Scientist: The target is an RNA-binding S4 domain-containing protein from Synechococcaceae. The site mixes greasy and charged side chains, so how does a nanobody bury the first kind without stranding the second?

The target sequence is: MSAPPLELGLFLKWVAAVDTGGQAKLIIQDGQVLLNGVVETRRRKKLTLGDRITWRGRTWVVGDPLS

The starting nanobody, numbered sequentially, is: QVQLVESGGGLVQAGGSLRLSCAASGRTSSINIMGWFRQAPGKEREFVAAITLRSGGTYYADSVKGRFTISRDNAKNTVYLQMNSLKPEDTAVYYCAALVIRPGGGGGLIYVYWGQGTQVTVSS

Predicted starting complex, target first:
Amino acid sequence: MSAPPLELGLFLKWVAAVDTGGQAKLIIQDGQVLLNGVVETRRRKKLTLGDRITWRGRTWVVGDPLS
Amino acid sequence: QVQLVESGGGLVQAGGSLRLSCAASGRTSSINIMGWFRQAPGKEREFVAAITLRSGGTYYADSVKGRFTISRDNAKNTVYLQMNSLKPEDTAVYYCAALVIRPGGGGGLIYVYWGQGTQVTVSS
Repeated sequence: MSAPPLELGLFLKWVAAVDTGGQAKLIIQDGQVLLNGVVETRRRKKLTLGDRITWRGRTWVVGDPLS
Repeated sequence: QVQLVESGGGLVQAGGSLRLSCAASGRTSSINIMGWFRQAPGKEREFVAAITLRSGGTYYADSVKGRFTISRDNAKNTVYLQMNSLKPEDTAVYYCAALVIRPGGGGGLIYVYWGQGTQVTVSS
């Protein structure tokens, strides 16, 4: 059984808890987040290996937890 | 490289309490944050609580503030979720998760590790 997929909104809530304590759902809906260079407004968008998430000048890249 | 094992789920009456545990093993020194998510049938998976392992800062979803407490045992690579004043709407599979961020330009390279989940059922 593989792990549940990571959604964009869940990722941002987690990152916001670490970095800002912020309001992840509003930042996605406002179009502040780029997924692979393109604005993504769907908080339930599933992230996959190699996806690049950019917010406020920071870019995270999804890595393979098994590698 | 990181394995997570949840325990402590079960059936409990409304108003009751449960304590969930998540034991991390493997390359645990690299973990930046641990937390809990939950998913009820037919609903999206939602954030519940998180704790930063360096600073001990804690964060909670609004729906659980004042009722749930996340904590850690420094010696055991274990985090806990104390769940008090449980309600039927807390019924869900609870997943432990760990976030590892490796250095890099910008935000870095992220890895997310998930446990298999533990069922919590709150009866009325």

Colleague: We have only predictions to go on, since structures and binding changes alike are computed rather than measured.

Scientist: After Y59F in CDR2 and L99W, G108R and Y113Q in CDR3, does the nanobody bind more or less avidly?

Colleague: Less avidly, the prediction suggests. Neither this variant nor the start docks convincingly, so no contacts explain the result. The start remains the working design.

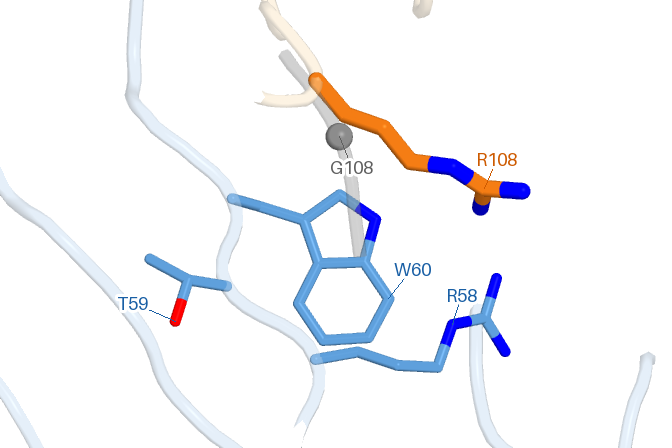
G108R near target R58, T59 and W60, with the old side chain gray, the new one orange and the target blue. Here and below, any dashes link polar atoms that lie close in one sampled model; some don't hold up in repeat predictions, and the text doesn't count them.

Scientist: Is the CDR3 variant with G108Y, L109I, I110V and Y111K worse at binding?

Colleague: No, it is predicted to be better, and becomes the working design. A credible pose appears, with CDR3 lying along a target strand. Binder Y108 makes backbone hydrogen bonds to target T59 and V61 and rests against R58 and W60. Binder V110 continues the pairing with target V61 and G63, tucking against F11, V15 and W60. Binder K111 lies along target G63 to P65 and bonds to the S67 backbone, while binder I109 only grazes the surface. The four changes share the credit.

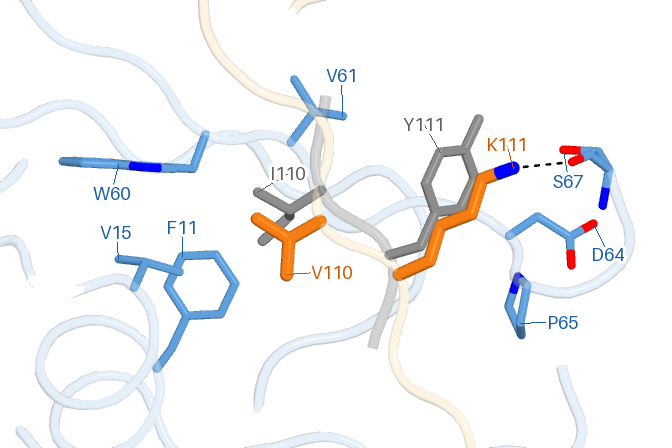
I110V and Y111K with target F11, V15, W60, V61, D64, P65 and S67.

Scientist: Are I33A in CDR1 and G57I in CDR2 an upgrade?

Colleague: Yes, a predicted upgrade, and both carry forward. Alanine retreats from target W14, which the isoleucine pressed against, and binder position 57 has no lasting contact either way. Perhaps the bulky indole gains room, but the contacts show no clear cause.

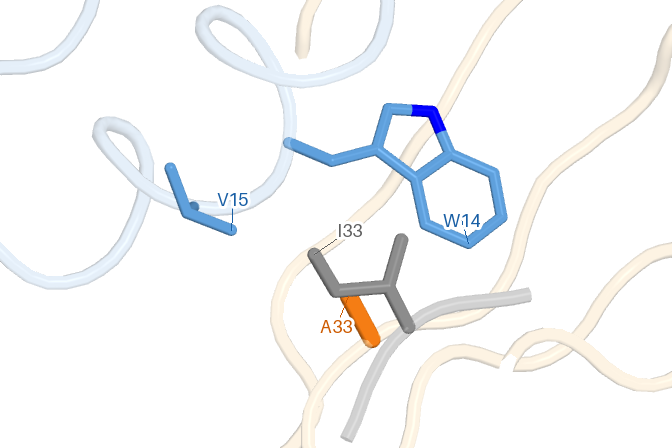
I33A beside target W14 and V15.

Scientist: Do Y108G, V110I and K111Y make a weaker binder?

Colleague: Yes, weaker as modelled. Glycine gives up packing on target W60 and the backbone bond to T59, although binder G107 picks that bond up. Isoleucine loses target V15, and tyrosine loses the bond to S67. Any of these could contribute.

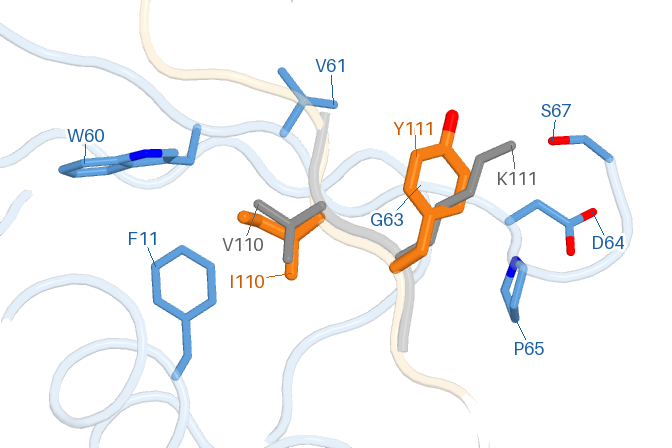
V110I and K111Y with target F11, W60, V61, G63, D64, P65 and S67.

Scientist: Do G107N, V110I and Y113F improve binding?

Colleague: No, they make predicted binding far worse. Asparagine settles on target T59 and phenylalanine keeps the tyrosine's contact with P65. Isoleucine, however, trades target V15 and W60 for V62, so its extra carbon may fit poorly between helix and strand.

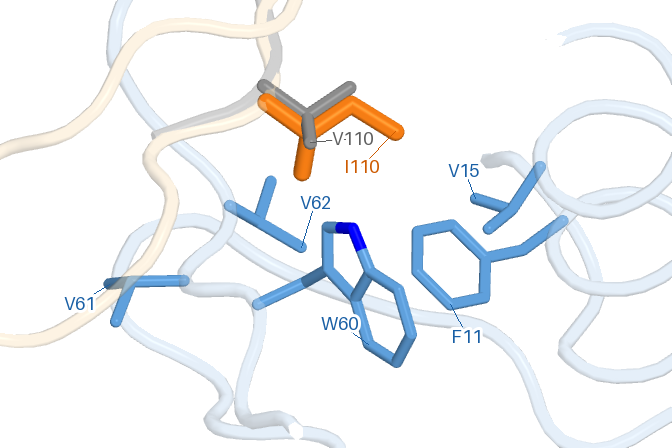
V110I among target F11, V15, W60, V61 and V62.

Scientist: With G107I and V112M in CDR3, would the complex be more or less stable?

Colleague: Less stable, by prediction. Isoleucine adds packing on target T59 and V61, and methionine reaches L6 and W14 where valine made only glancing contacts. Binder G105 loses a hydrogen bond to target R52, but the cause is unclear. Extra contact does not guarantee a better fit.

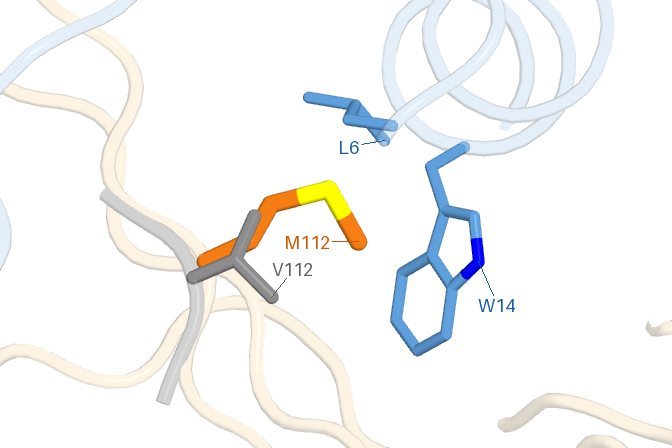
V112M beside target L6 and W14.

Scientist: After L99D and G107P, is binding more or less avid?

Colleague: Less avid in the model. Proline adds contact with target T59 and V61. Aspartate still meets target W14, but replaces a greasy partner for the indole with a charge that is probably costly to bury.

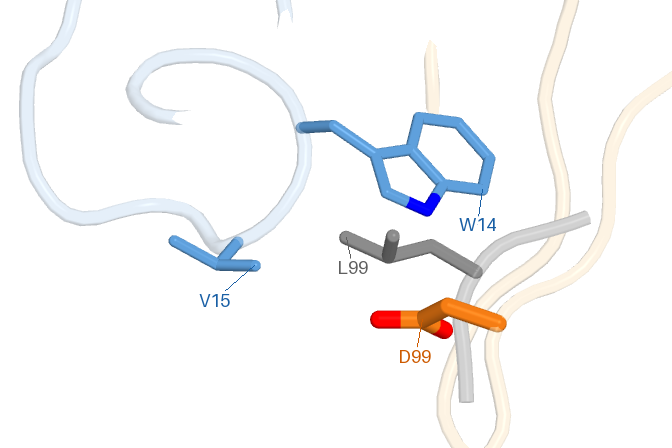
L99D beside target W14 and V15.

Scientist: Is the variant with T52I in CDR2, plus G104S and G107I, worse than the working design?

Colleague: No, it is computed to be better, and all three stay. Binder position 52 shifts from target A17 to V18, a natural hydrophobic partner for isoleucine. Binder I107 covers target T59 and V61, while binder S104 makes no persistent contact. The bond from binder G105 to target R52 goes again, so it seems dispensable, and V112M now looks the likelier liability in the earlier pair.

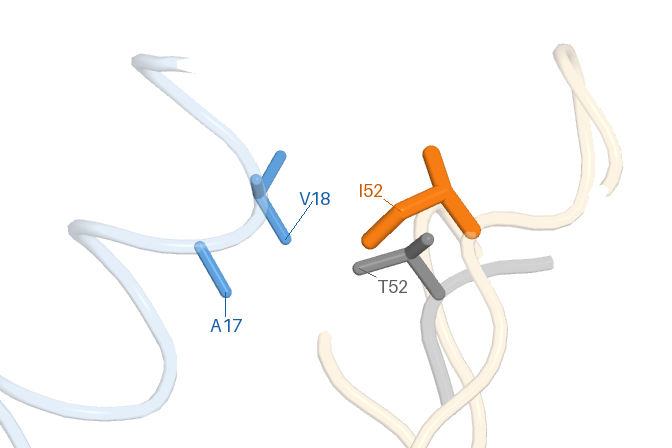
T52I beside target A17 and V18.

Scientist: Are I57P, I107R and Y113E an upgrade?

Colleague: No, a large predicted downgrade. Arginine keeps the packing on the strand but brings its charge near target R52, which probably repels it. Glutamate abandons the tyrosine's packing and hydrogen bond at target P65, and proline loses a faint touch on G21. Binder K111 also lets go of target S67.

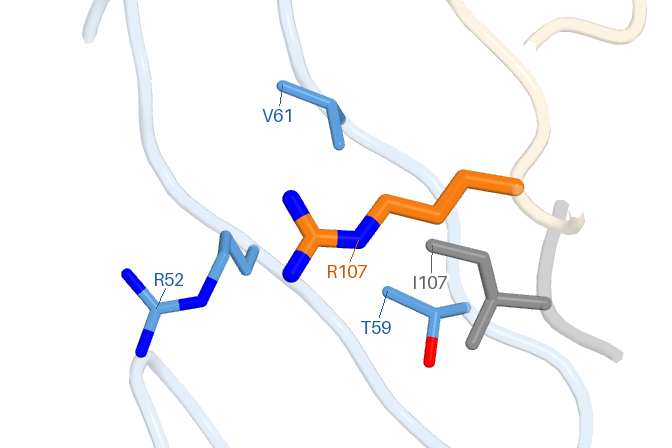
I107R with target R52, T59 and V61.

Scientist: Would I57L and K111G weaken the binder?

Colleague: Yes, that is the expectation. Leucine sits more firmly on target G21, but glycine only skims the G63 to P65 loop and loses the bond to S67. That loop plausibly needs a long side chain lying across it.

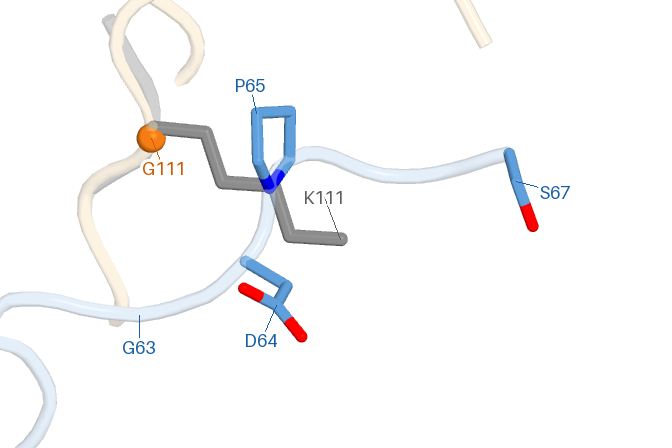
K111G with target G63, D64, P65 and S67.

Scientist: Do I107P, V110M and K111Y improve binding?

Colleague: No, modelled binding is worse. Proline preserves the contacts with target T59 and V61. Methionine, another larger replacement for valine, trades target V15 and W60 for V62. Tyrosine covers the loop without bonding to target S67, and binder I101 slips off target V18.

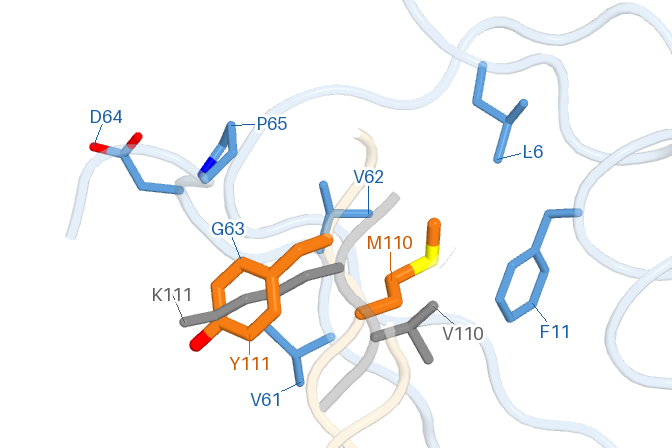
V110M and K111Y with target L6, F11 and V61 through P65.

Scientist: If Y59L and R102I went in, would the complex be more or less stable?

Colleague: More stable, the model says, so both join the working design. Tyrosine touched target A17 and hydrogen bonded to the G21 and G22 backbone, whereas leucine leans on target K13, presumably its hydrocarbon stem. Binder position 102 has no regular partner before or after. The contacts leave the gain unexplained, though those hydrogen bonds appear expendable.

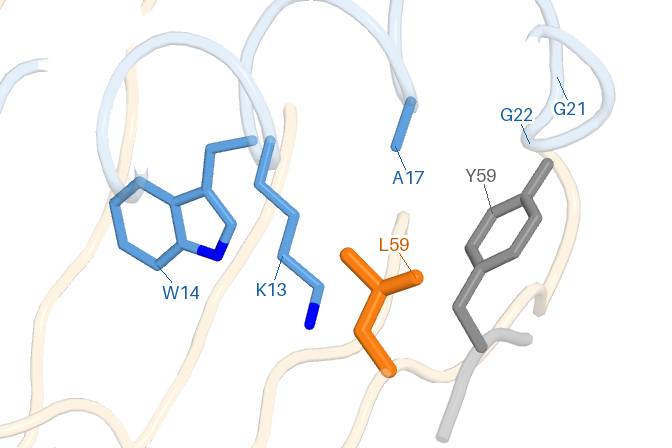
Y59L with target K13, W14, A17, G21 and G22.

Scientist: After I101Q and Y108E, is binding more or less avid?

Colleague: Less avid, as predicted. Glutamate keeps the strand pairing and forms a salt bridge with target R58, which tyrosine had hydrogen bonded. Glutamine, though, largely withdraws from target V15 and V18. An exposed salt bridge may not repay that lost hydrophobic packing.

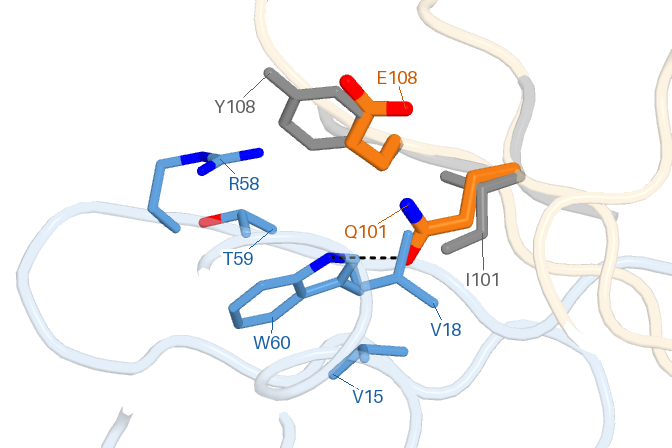
Y108E and I101Q with target V15, V18, R58, T59 and W60.

Scientist: Is the variant with I52L, I57T, L99K and Y113R worse?

Colleague: Yes, far worse by prediction, with no trustworthy pose left. Positive charges replace binder L99, which lay on target W14, and binder Y113, which held target P65. Both nonpolar surfaces probably disfavor charge, although the CDR2 changes near target V18 and G21 could also matter.

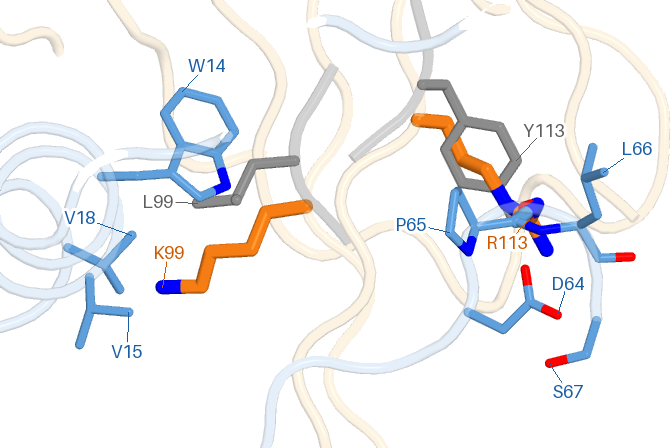
L99K and Y113R with target W14, V15, V18 and D64 through S67.

Scientist: Are A97S and I109F in CDR3 an upgrade?

Colleague: No, a steep downgrade in the model. Both originals made only light contact. Serine now hydrogen bonds to target W14, and phenylalanine spreads over V61, G63, D64 and P65. Elsewhere, binder F37 loses target L6, binder I101 loses target V15, and the salt bridge from binder E44 to target K46 breaks. The added bulk may shift the whole nanobody.

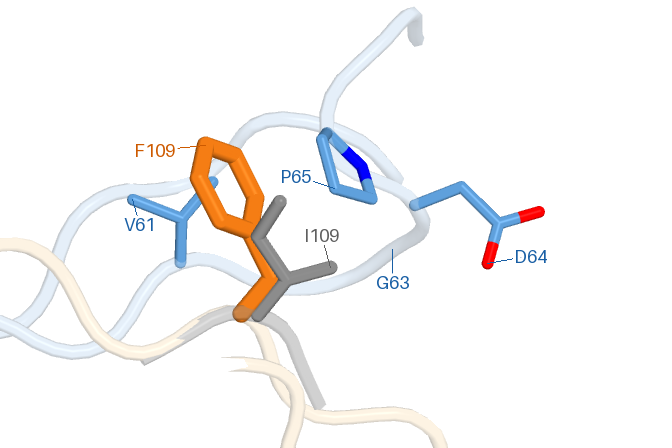
I109F with target V61, G63, D64 and P65.

Scientist: Do Y108G, V110I and K111Y weaken the present working design?

Colleague: Yes, the computed binding is much weaker. The backbone pairing survives, but binder position 108 loses target R58 and W60, position 110 loses V15, and position 111 loses S67. Strand pairing apparently needs well-fitted side chains around it.

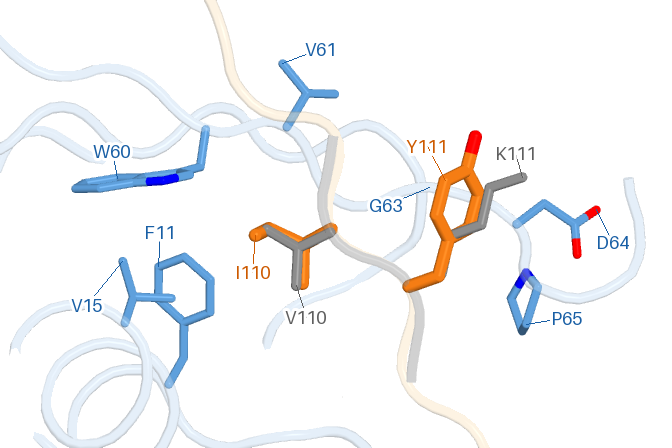
V110I and K111Y with target F11, V15, W60, V61, G63, D64 and P65.

Scientist: Do I57V and Y108L improve binding?

Colleague: No, they are predicted to be roughly neutral, so the working design stands. Valine sits closer to target G22. Leucine gives up target R58 but keeps the backbone bonds and the packing on W60, suggesting that covering W60 matters more than reaching R58.

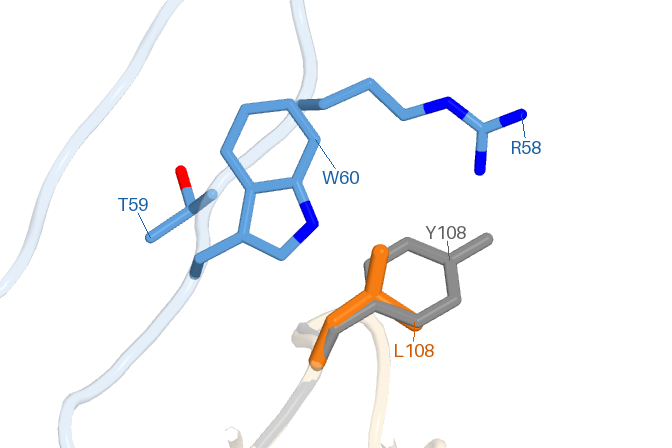
Y108L with target R58, T59 and W60.

Scientist: With L59F, I107L and V110P, would the complex be more or less stable?

Colleague: Far less stable, according to the model, and no reliable pose remains. Proline lacks the backbone NH that valine can offer to the target strand, making it the leading suspect. The changes facing target K13 and T59 cannot be cleared, though.

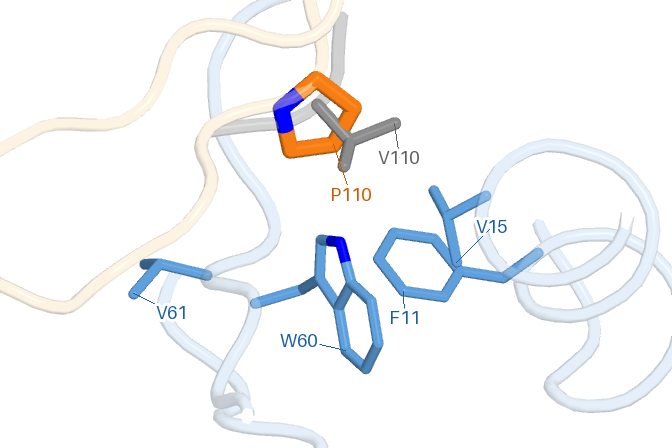
V110P with target F11, V15, W60 and V61.

Scientist: After A97R, L99I, Y108W and Y113F, is binding more or less avid?

Colleague: Much less avid, the prediction says. Tryptophan and phenylalanine keep their packing but lose the tyrosines' hydrogen bonds to target R58 and P65. Isoleucine stays on target W14, where arginine now crowds in, perhaps displacing the nanobody, since framework F37 and W114 both leave target L6.

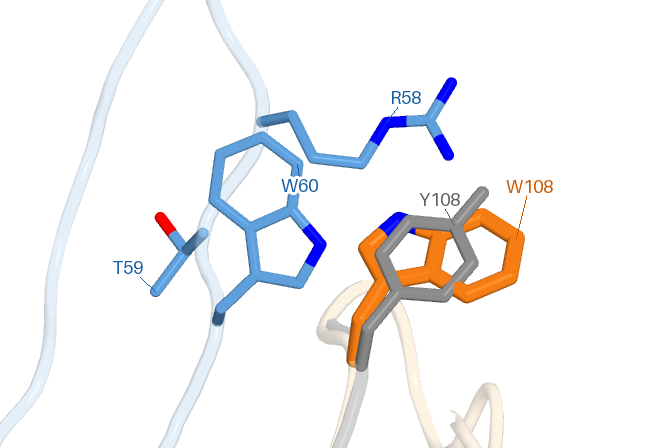
Y108W with target R58, T59 and W60.

Scientist: Which design comes out best overall?

Colleague: The working design reached with Y59L and R102I, which has a confidently modelled interface and far better predicted binding than the start.

Its sequence is: QVQLVESGGGLVQAGGSLRLSCAASGRTSSINAMGWFRQAPGKEREFVAAIILRSGITLYADSVKGRFTISRDNAKNTVYLQMNSLKPEDTAVYYCAALVIIPSGGIYIVKVYWGQGTQVTVSS

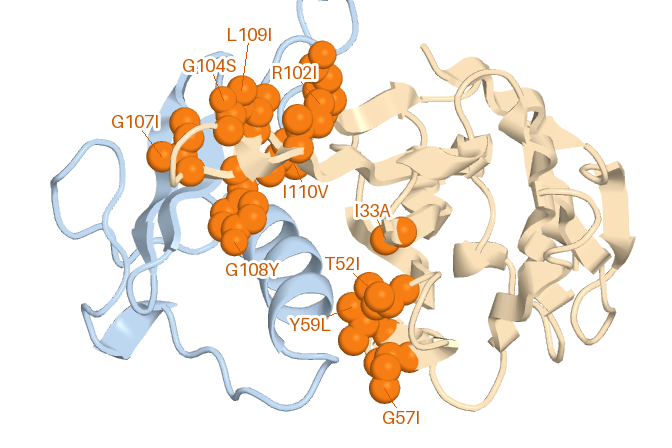
The whole final complex, with the target pale blue, the binder pale orange and side chains that differ from the start as orange spheres.

Scientist: So what does this target want from a binder?

Colleague: The predictions favor a CDR3 whose backbone pairs with target T59, V61 and G63 through binder positions 108 and 110. They prefer tyrosine or leucine at 108 over target W60, and compact valine at 110 against F11, V15 and W60. Binder K111 and Y113 supply packing and hydrogen bonds along the target's tail.

On the target helix, they favor aliphatic side chains at binder positions 52, 59, 99 and 101, covering K13, W14, V15, A17 and V18, with framework F37 on target L6, L10 and W14. They lean against charge at binder 99 or 113, arginine at 107, proline or larger residues at 110, and extra bulk at 97, 109 or 112. Because the changes always come in groups, each single-position preference remains an inference.